# Side-chain swaps in a nanobody against a bacterial Vgr domain

The starting design is a 116-residue nanobody that rests mainly through its CDR2 and CDR3 loops on a bacterial Gp5/type VI secretion system Vgr OB-fold domain-containing protein.

Target: MDEKMARYVERAEGKYWGKYRGFVQDNNDPEQLGRLKVTVPSLLADAVSGWAWPCVPYAGAGIGFFFMPQVGDLVWVEFIEGEMDHPVWTGGSWGKPGGQTEVPQEALQSYPEQQVIKTPSGNVIIINDASGSESITIRTEENCEIVIERSAKKVLLRGDQGSEITIDGNGQKITVQANSVIVQGSAQMPEELATKTFVQMVFDTHTHPSGVGPTGPPMIPSTSNPKSLTQVLKAE

Starting design: QLQLVESGGGLVQAGGSMRLSCAASGTISGYETGWHRQAPGKQRELVAKIVGRATIYDDSVKGRFTISRDNTKNTVYLQMNSLKVEDTAVYYCAAYDFEDGDKDYWGQGTQVTVSS

Predicted structure:
């Protein structure tokens, strides 16, 4: 019995088994249960279904994967025990309308070595499994990102305007690059720090007027004690 | 093999209206159908599409354009209101079949020119 004949026999018996292609018509479930209204063209033409229940990879009380399809997306539809009144949506699928794949563009880089979670606003998580360039990236639409690079042994936090924090495993250092860096542990306003250049070029060399003419510079410069300068913390 | 034939294009003044039609040679109710446009020197872009009863519009045309489909006539329409010079392009009717692994079907295109 060919596949079309088998489907005819199932419909004559009033049961609808297997998967059907559906298209999302409404994803705004008033009960907030992750249900969808769909069309199933092969079965229902343009008629809109009742609320189809989600079948997702992981769900429980207060936990799970919540990734709702957009209106117009293709979803797979099944019917609980073959009953048309009990639709279930079971996952999504990509097409290529207009000749271009609907797979996220990030997943196309070194295909299929980029694992991608991408949502409608363009926020993305990319796990790059390409040999030699393995990394994990969390990025908003623009340049706000977190990057973990395996080979470079580097962690990067980057804001939109080029402000960044880099943890460099190979260089054993943390670099903070920004127009302004504020370190604050209390409610008081933070203040500027003096530099080594100020201490060496100004503080250690200054003189004072006195009743017998200007003094010499300080006899014991602040920088003559190695504990007077930080060893591991440097700033500009 | 589905054939699509556009009609209704032409010259119109800015602020005007125009209706495009796309007649299909067969049933289109199971297809993602819609309109794309290509301005000179630009890539073809989606204008509007119908999937089931859902309509999806490019942001540049929302509120001005309305897509509709008559499955008994196998025809897709694009009502274009408040036209702008930027809407000048060749408009293509398209249908994509998810069911049979068939490919895209495209019309020949119809020119829409919006004069200021």
């Amino acid at each position: 019995m060919d596949e079309k004949m088998a489907r005819y026999v199932e419909r004559a018996e009033g049961k609808y088994w297997g998967k059907y292609r559906g298209f999302v018509q409404d994803n705004n479930d008033p009960e907030q249960l992750g249900r969808l209204k769909v069309t199933v063209p092969s079965l229902l033409a343009d008629a809109v279904s009742g609320w189809a229940w989600p079948c997702v990879p992981y769900a429980g009380a207060g936990i799970g994967f919540f990734f709702m399809p957009q209106v117009g997306d293709l979803v797979w539809v099944e019917f609980i025990e073959g009953e048309m009144d009990h639709p279930v949506w079971t996952g999504g699928s990509w097409g290529k309308p207009g000749g271009q794949t609907e797979v996220p563009q990030e997943a196309l880089q070194s295909y299929p070595e980029q694992q991608v979670i991408k949502t409608p606003s363009g926020n993305v998580i990319i796990i790059n499994d390409a040999s030699g360039s393995e990394s994990i990236t969390i990025r908003t639409e623009e340049n706000c990102e977190i990057v973990i690079e395996r080979s470079a042994k580097k962690v990067l936090l980057r804001g939109d305007q080029g402000s960044e924090i880099t943890i460099d495993g190979n260089g054993q250092k943390i670099t903070v690059q920004a127009n302004s860096v504020i370190v604050q542990g209390s409610a008081q306003m933070p203040e500027e720090l003096a530099t080594k250049t100020f201490v060496q070029m100004v503080f250690d060399t200054h003189t004072h007027p006195s009743g017998v003419g200007p003094t010499g510079p300080p006899m014991i410069p602040s920088t003559s004690n190695p504990k007077s300068l930080t060893q591991v913390l440097k700033a500009e | 093999q589905l054939q699509l034939v556009e009609s209704g294009g032409g010259l119109v003044q800015a602020g005007g209206s125009m209706r495009l039609s796309c007649a299909a040679s067969g049933t289109i109710s199971g297809y993602e159908t819609g309109w794309h446009r290509q301005a000179p020197g630009k890539q073809r872009e989606l204008v509007a599409k119908i999937v089931g009863r859902a309509t999806i519009y490019d942001d540049s045309v929302k509120g001005r354009f309305t897509i509709s489909r008559d499955n008994t006539k196998n025809t897709v329409y694009l009502q274009m209101n408040s036209l702008k010079v930027e809407d000048t392009a060749v408009y293509y009717c398209a249908a994509y079949d998810f069911e049979d692994g068939d490919k895209d079907y495209w019309g020949q295109g119809t020119q829409v020119t919006v004069s200021s």

Every structure and binding effect here comes from computation, not measurement. Numbering is sequential along each chain, and residues are the binder's unless marked as the target's.

In CDR2, the backbones of V51, R53 and A54 hydrogen-bond to target Q25. In CDR3, Y96 lies against the target's G95–P97 loop, F98 covers target F23 and L74, and E99 pairs with target R21.

## R53 to K, Y96 to P

Do R to K at position 53 and Y to P at 96 help, hurt or change nothing? They hurt predicted binding.

R53 bonds to target Q25 and D46, and Y96 to the backbone of target K96. The candidate has no reliable pose. Proline removes an aromatic ring and constrains the backbone, but either swap could be responsible.

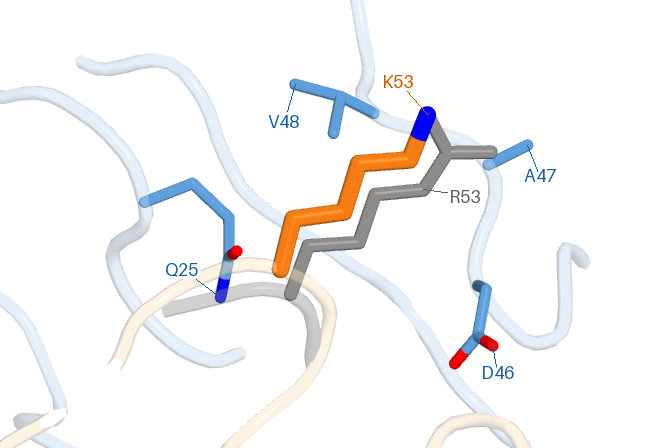
R to K at 53 near target Q25, D46 and V48, with the old side chain gray, the new orange and target residues blue. Here and below, any dashes link polar atoms that lie close in one sampled model; the text counts only contacts that most of the models share.

## S29 to K, G52 to Q

Is binding preserved with S to K at position 29 and G to Q at 52? No, it is predicted to fall.

S29 only grazes target P41, and G52 target Q25 and T39. Longer side chains may crowd these spots, though the candidate's placement is too uncertain to tell.

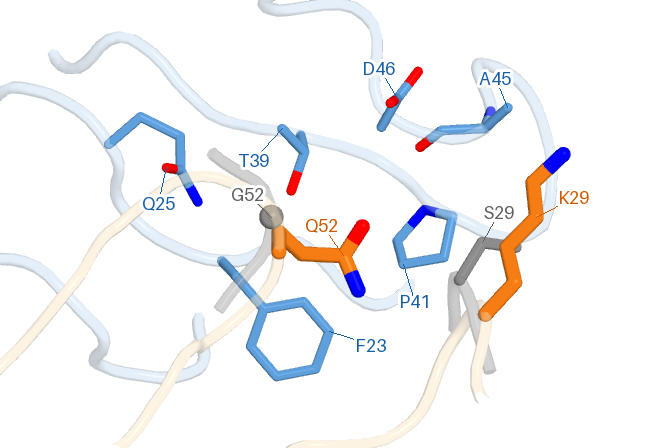
S to K at 29 and G to Q at 52, near target Q25, T39 and P41.

## E32 to Q, G52 to S

Do E to Q at position 32 and G to S at 52 compromise binding? Yes, the prediction worsens.

E32 sits near the like-charged target E102, so neutralizing it should ease repulsion. Yet no dependable pose emerges, and losing glycine may outweigh any relief.

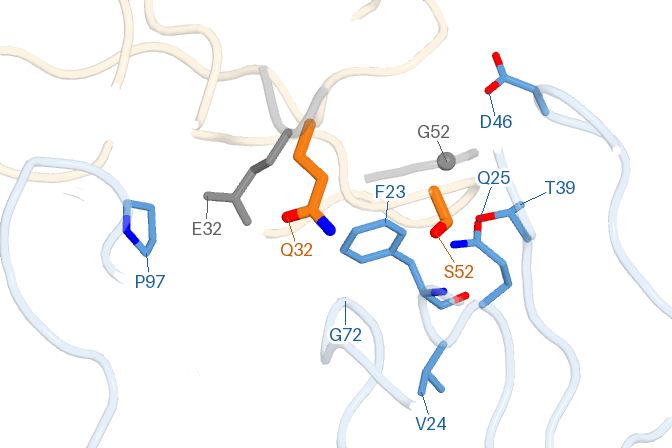
E to Q at 32 and G to S at 52, overlaid on the earlier pose near target F23, Q25 and T39.

## Y96 to K, E99 to N

How do Y to K at position 96 and E to N at 99 rate? They hurt predicted binding badly.

The candidate gives up both a ring against target P97 and a salt bridge to target R21. It cannot be placed with confidence, plausibly because CDR3 loses both holds together.

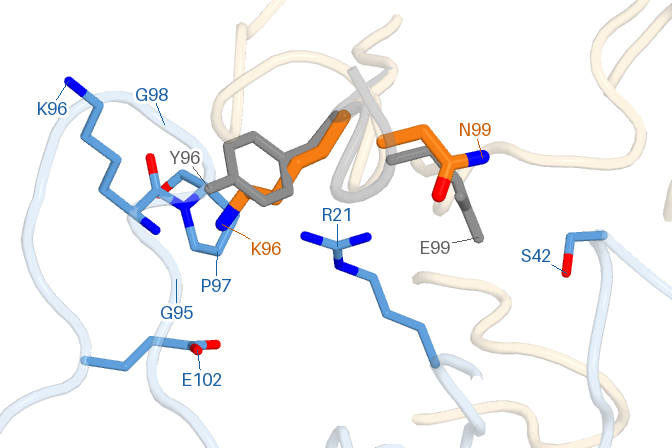
Y to K at 96 and E to N at 99, overlaid on the earlier pose near target R21 and P97.

## G30 to L, G52 to A

Does binding hold up with G to L at position 30 and G to A at 52? No, a large drop is predicted.

Both glycines merely skim the target, G30 at target P41, and the new pose is unresolved. Glutamine, serine and alanine at 52 all accompany losses, suggesting a need for glycine's size or flexibility, though none is tested alone.

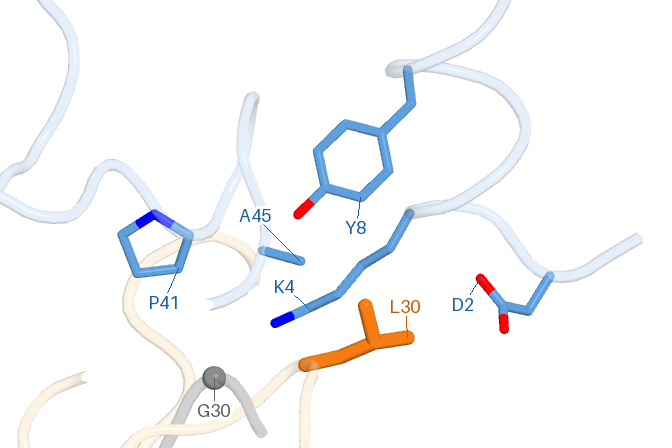
G to L at 30 near target Y8, P41 and A45.

## F98 to R, D100 to E

Do F to R at position 98 and D to E at 100 compromise binding? No, they are a predicted improvement, and this candidate becomes the working design.

R98 keeps contact with target F23, exchanges target L74 and G95 for P97, and gains a salt bridge to target E102. Arginine's long stem can pack while its tip pairs with an acid, which probably outweighs Y96 losing hold of target K96. Neither residue at 100 makes lasting contact.

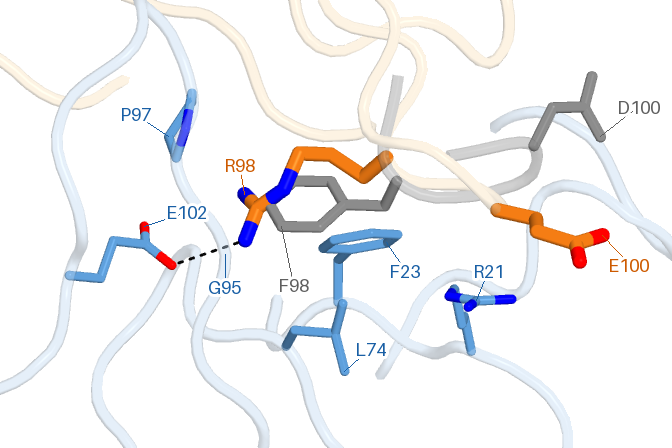
F to R at 98 and D to E at 100, with target F23, P97 and E102.

## S29 to R, A54 to Y

Are S to R at position 29 and A to Y at 54 helpful, harmful or neutral? Very harmful, by prediction.

S29 brushes target D46, while A54's backbone bonds to target Q25. A bulky ring may disrupt that close approach, but there is no trustworthy pose to confirm it.

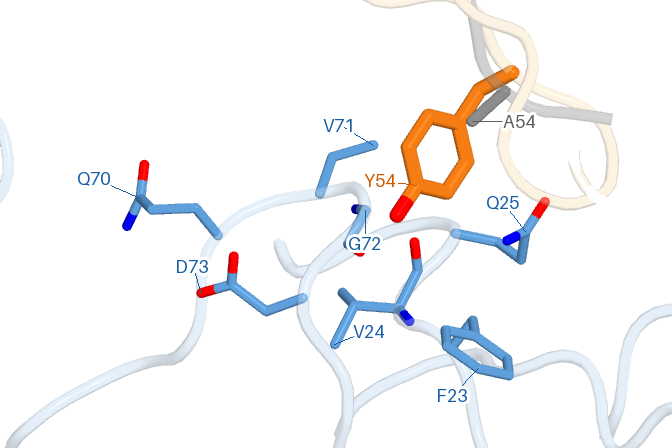
A to Y at 54, overlaid on the earlier pose near target Q25 and V71.

## G30 to Q, R53 to Y

Is binding preserved with G to Q at position 30 and R to Y at 53? Yes, predicted binding is essentially unchanged, and the working design stays.

Y53 adds packing and a hydrogen bond at target D46, and Y96 regains target K96. However, position 30 and framework R69 lose their bonds to target D46, so gains and losses seem to cancel.

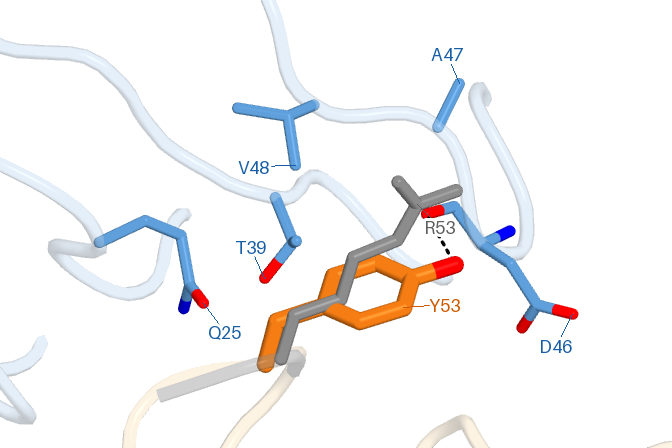
R to Y at 53 near target Q25, D46 and V48.

## R53 to V, Y96 to F

Do R to V at position 53 and Y to F at 96 weaken binding? No, the prediction improves, and both swaps carry forward.

V53 keeps the backbone bond to target Q25 but leaves target V48. F96 lies on target P97 and G98 as tyrosine does, suggesting the hydroxyl is dispensable. These contacts do not explain the gain.

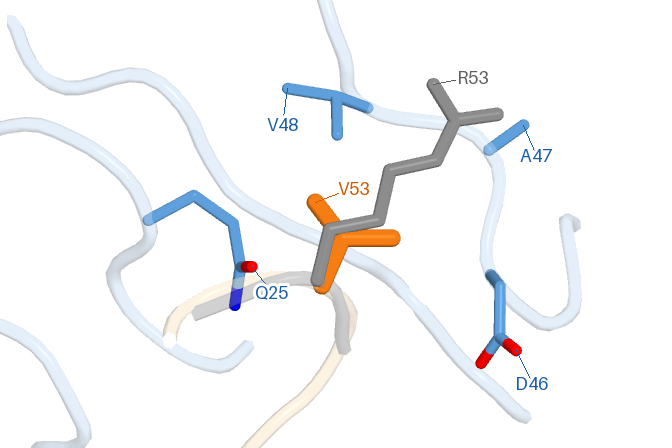
R to V at 53 near target Q25 and V48.

## F96 to Y, E99 to S

Do F to Y at position 96 and E to S at 99 help, hurt or neither? They hurt modelled binding.

The ring contacts and position 99's backbone bond to target R21 persist, and V53 gains target V48, so the contacts leave the loss unexplained. Removing a negative charge near target R21 may contribute.

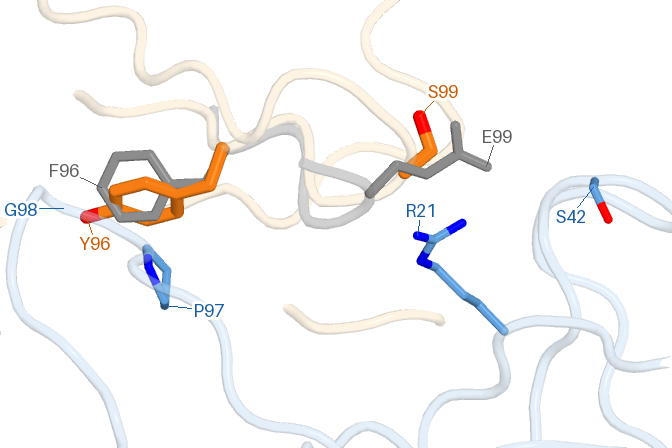
F to Y at 96 and E to S at 99, near target R21, P97 and G98.

## S29 to A, G30 to A

Is binding retained with S to A at position 29 and G to A at 30? No, computed binding is reduced.

Position 29 loses its faint contact with target A45 and D46, and A30 grazes only target P41. A hydroxyl and a flexible backbone may help CDR1 approach target D46.

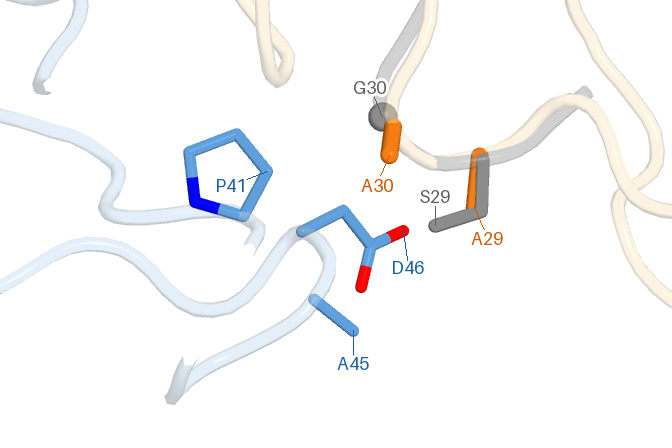
S to A at 29 and G to A at 30, near target P41, A45 and D46.

## A54 to K, E99 to A

Do A to K at position 54 and E to A at 99 compromise binding? Yes, the predicted loss is large.

The binder adopts a different pose, and these positions lose their backbone bonds to target Q25 and R21. K54 ends up brushing target P120, and A99 rests on target F23. Either swap could drive the move.

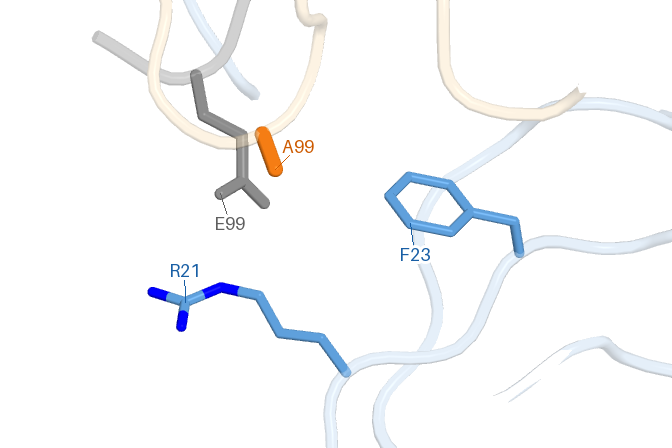
E to A at 99 near target R21 and F23, with the old binder overlaid on the candidate's pose.

## Y31 to L, V53 to T

How do Y to L at position 31 and V to T at 53 rate? They help predicted binding, and both join the working design.

Threonine resembles valine in shape but carries a hydroxyl. T53 keeps the backbone bond to target Q25, adds a side-chain bond to it and reaches target V48, while G30 bonds to target D46. Position 31 has no steady contact before or after, though it could act indirectly.

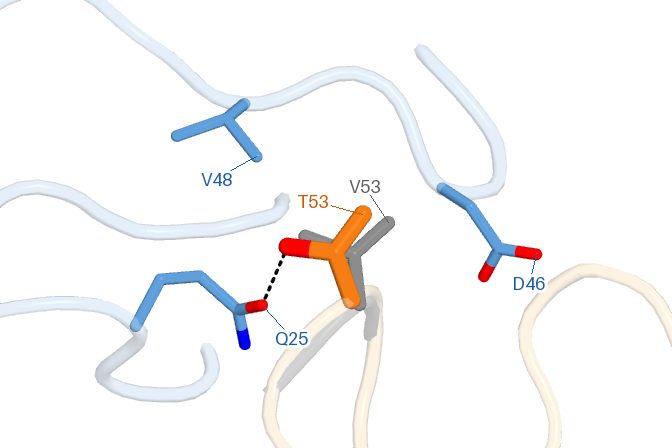
V to T at 53 near target Q25, D46 and V48.

## A54 to V, D102 to W

Is binding preserved with A to V at position 54 and D to W at 102? No, it is predicted to fall sharply.

V54 adds packing against target Q25 and V71, and W102 against target P97. But R98 loses target P97, and E99 loses its salt bridge to target R21. The added bulk may displace more useful contacts.

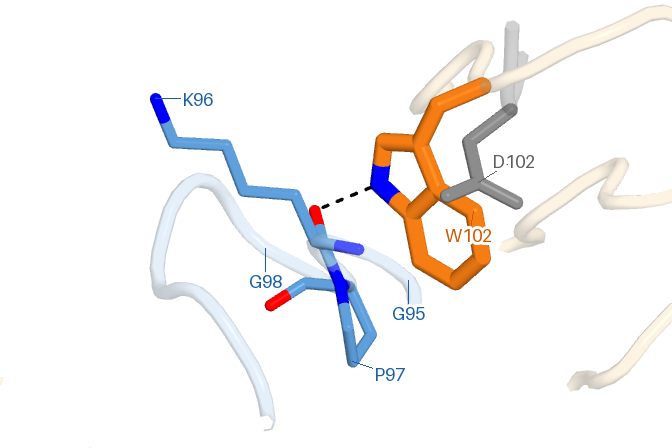
D to W at 102 near target G95, K96 and P97.

## What this target wants

The best design carries L31, T53, F96, R98 and E100. Its predicted binding is far better than the start's, and its interface is modelled with moderate confidence.

Final design: QLQLVESGGGLVQAGGSMRLSCAASGTISGLETGWHRQAPGKQRELVAKIVGTATIYDDSVKGRFTISRDNTKNTVYLQMNSLKVEDTAVYYCAAFDREEGDKDYWGQGTQVTVSS

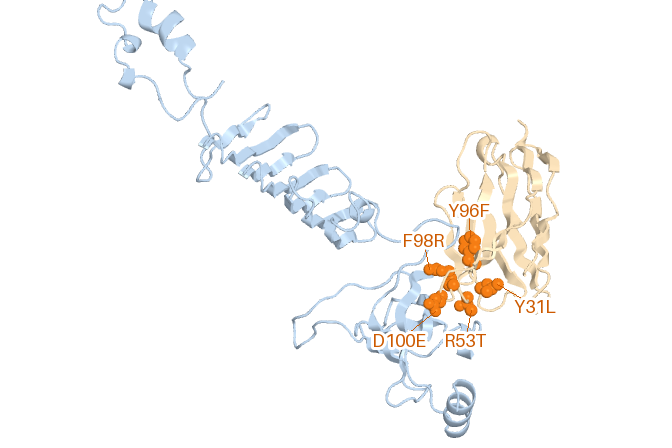
The final complex, with the target pale blue, the binder pale orange and side chains that differ from the start as orange spheres.

In CDR2, the predictions favor backbone bonds to target Q25, with hydrophobic V51 on target F23, glycine at 52, a compact hydrogen-bonding threonine at 53 and alanine at 54. Target D46 takes polar partners in S29, the G30 backbone and framework R69 and N71.

In CDR3, they favor an aromatic ring at 96 on target P97, arginine at 98 facing target E102 and an acid at 99 facing target R21. D102 and D104 bond to the backbone of the target's K96–G99 loop.

The predictions argue against replacing G52, enlarging A54, removing the ring at 96 or neutralizing E99. Because the swaps come in pairs, each of these single-position preferences remains an inference.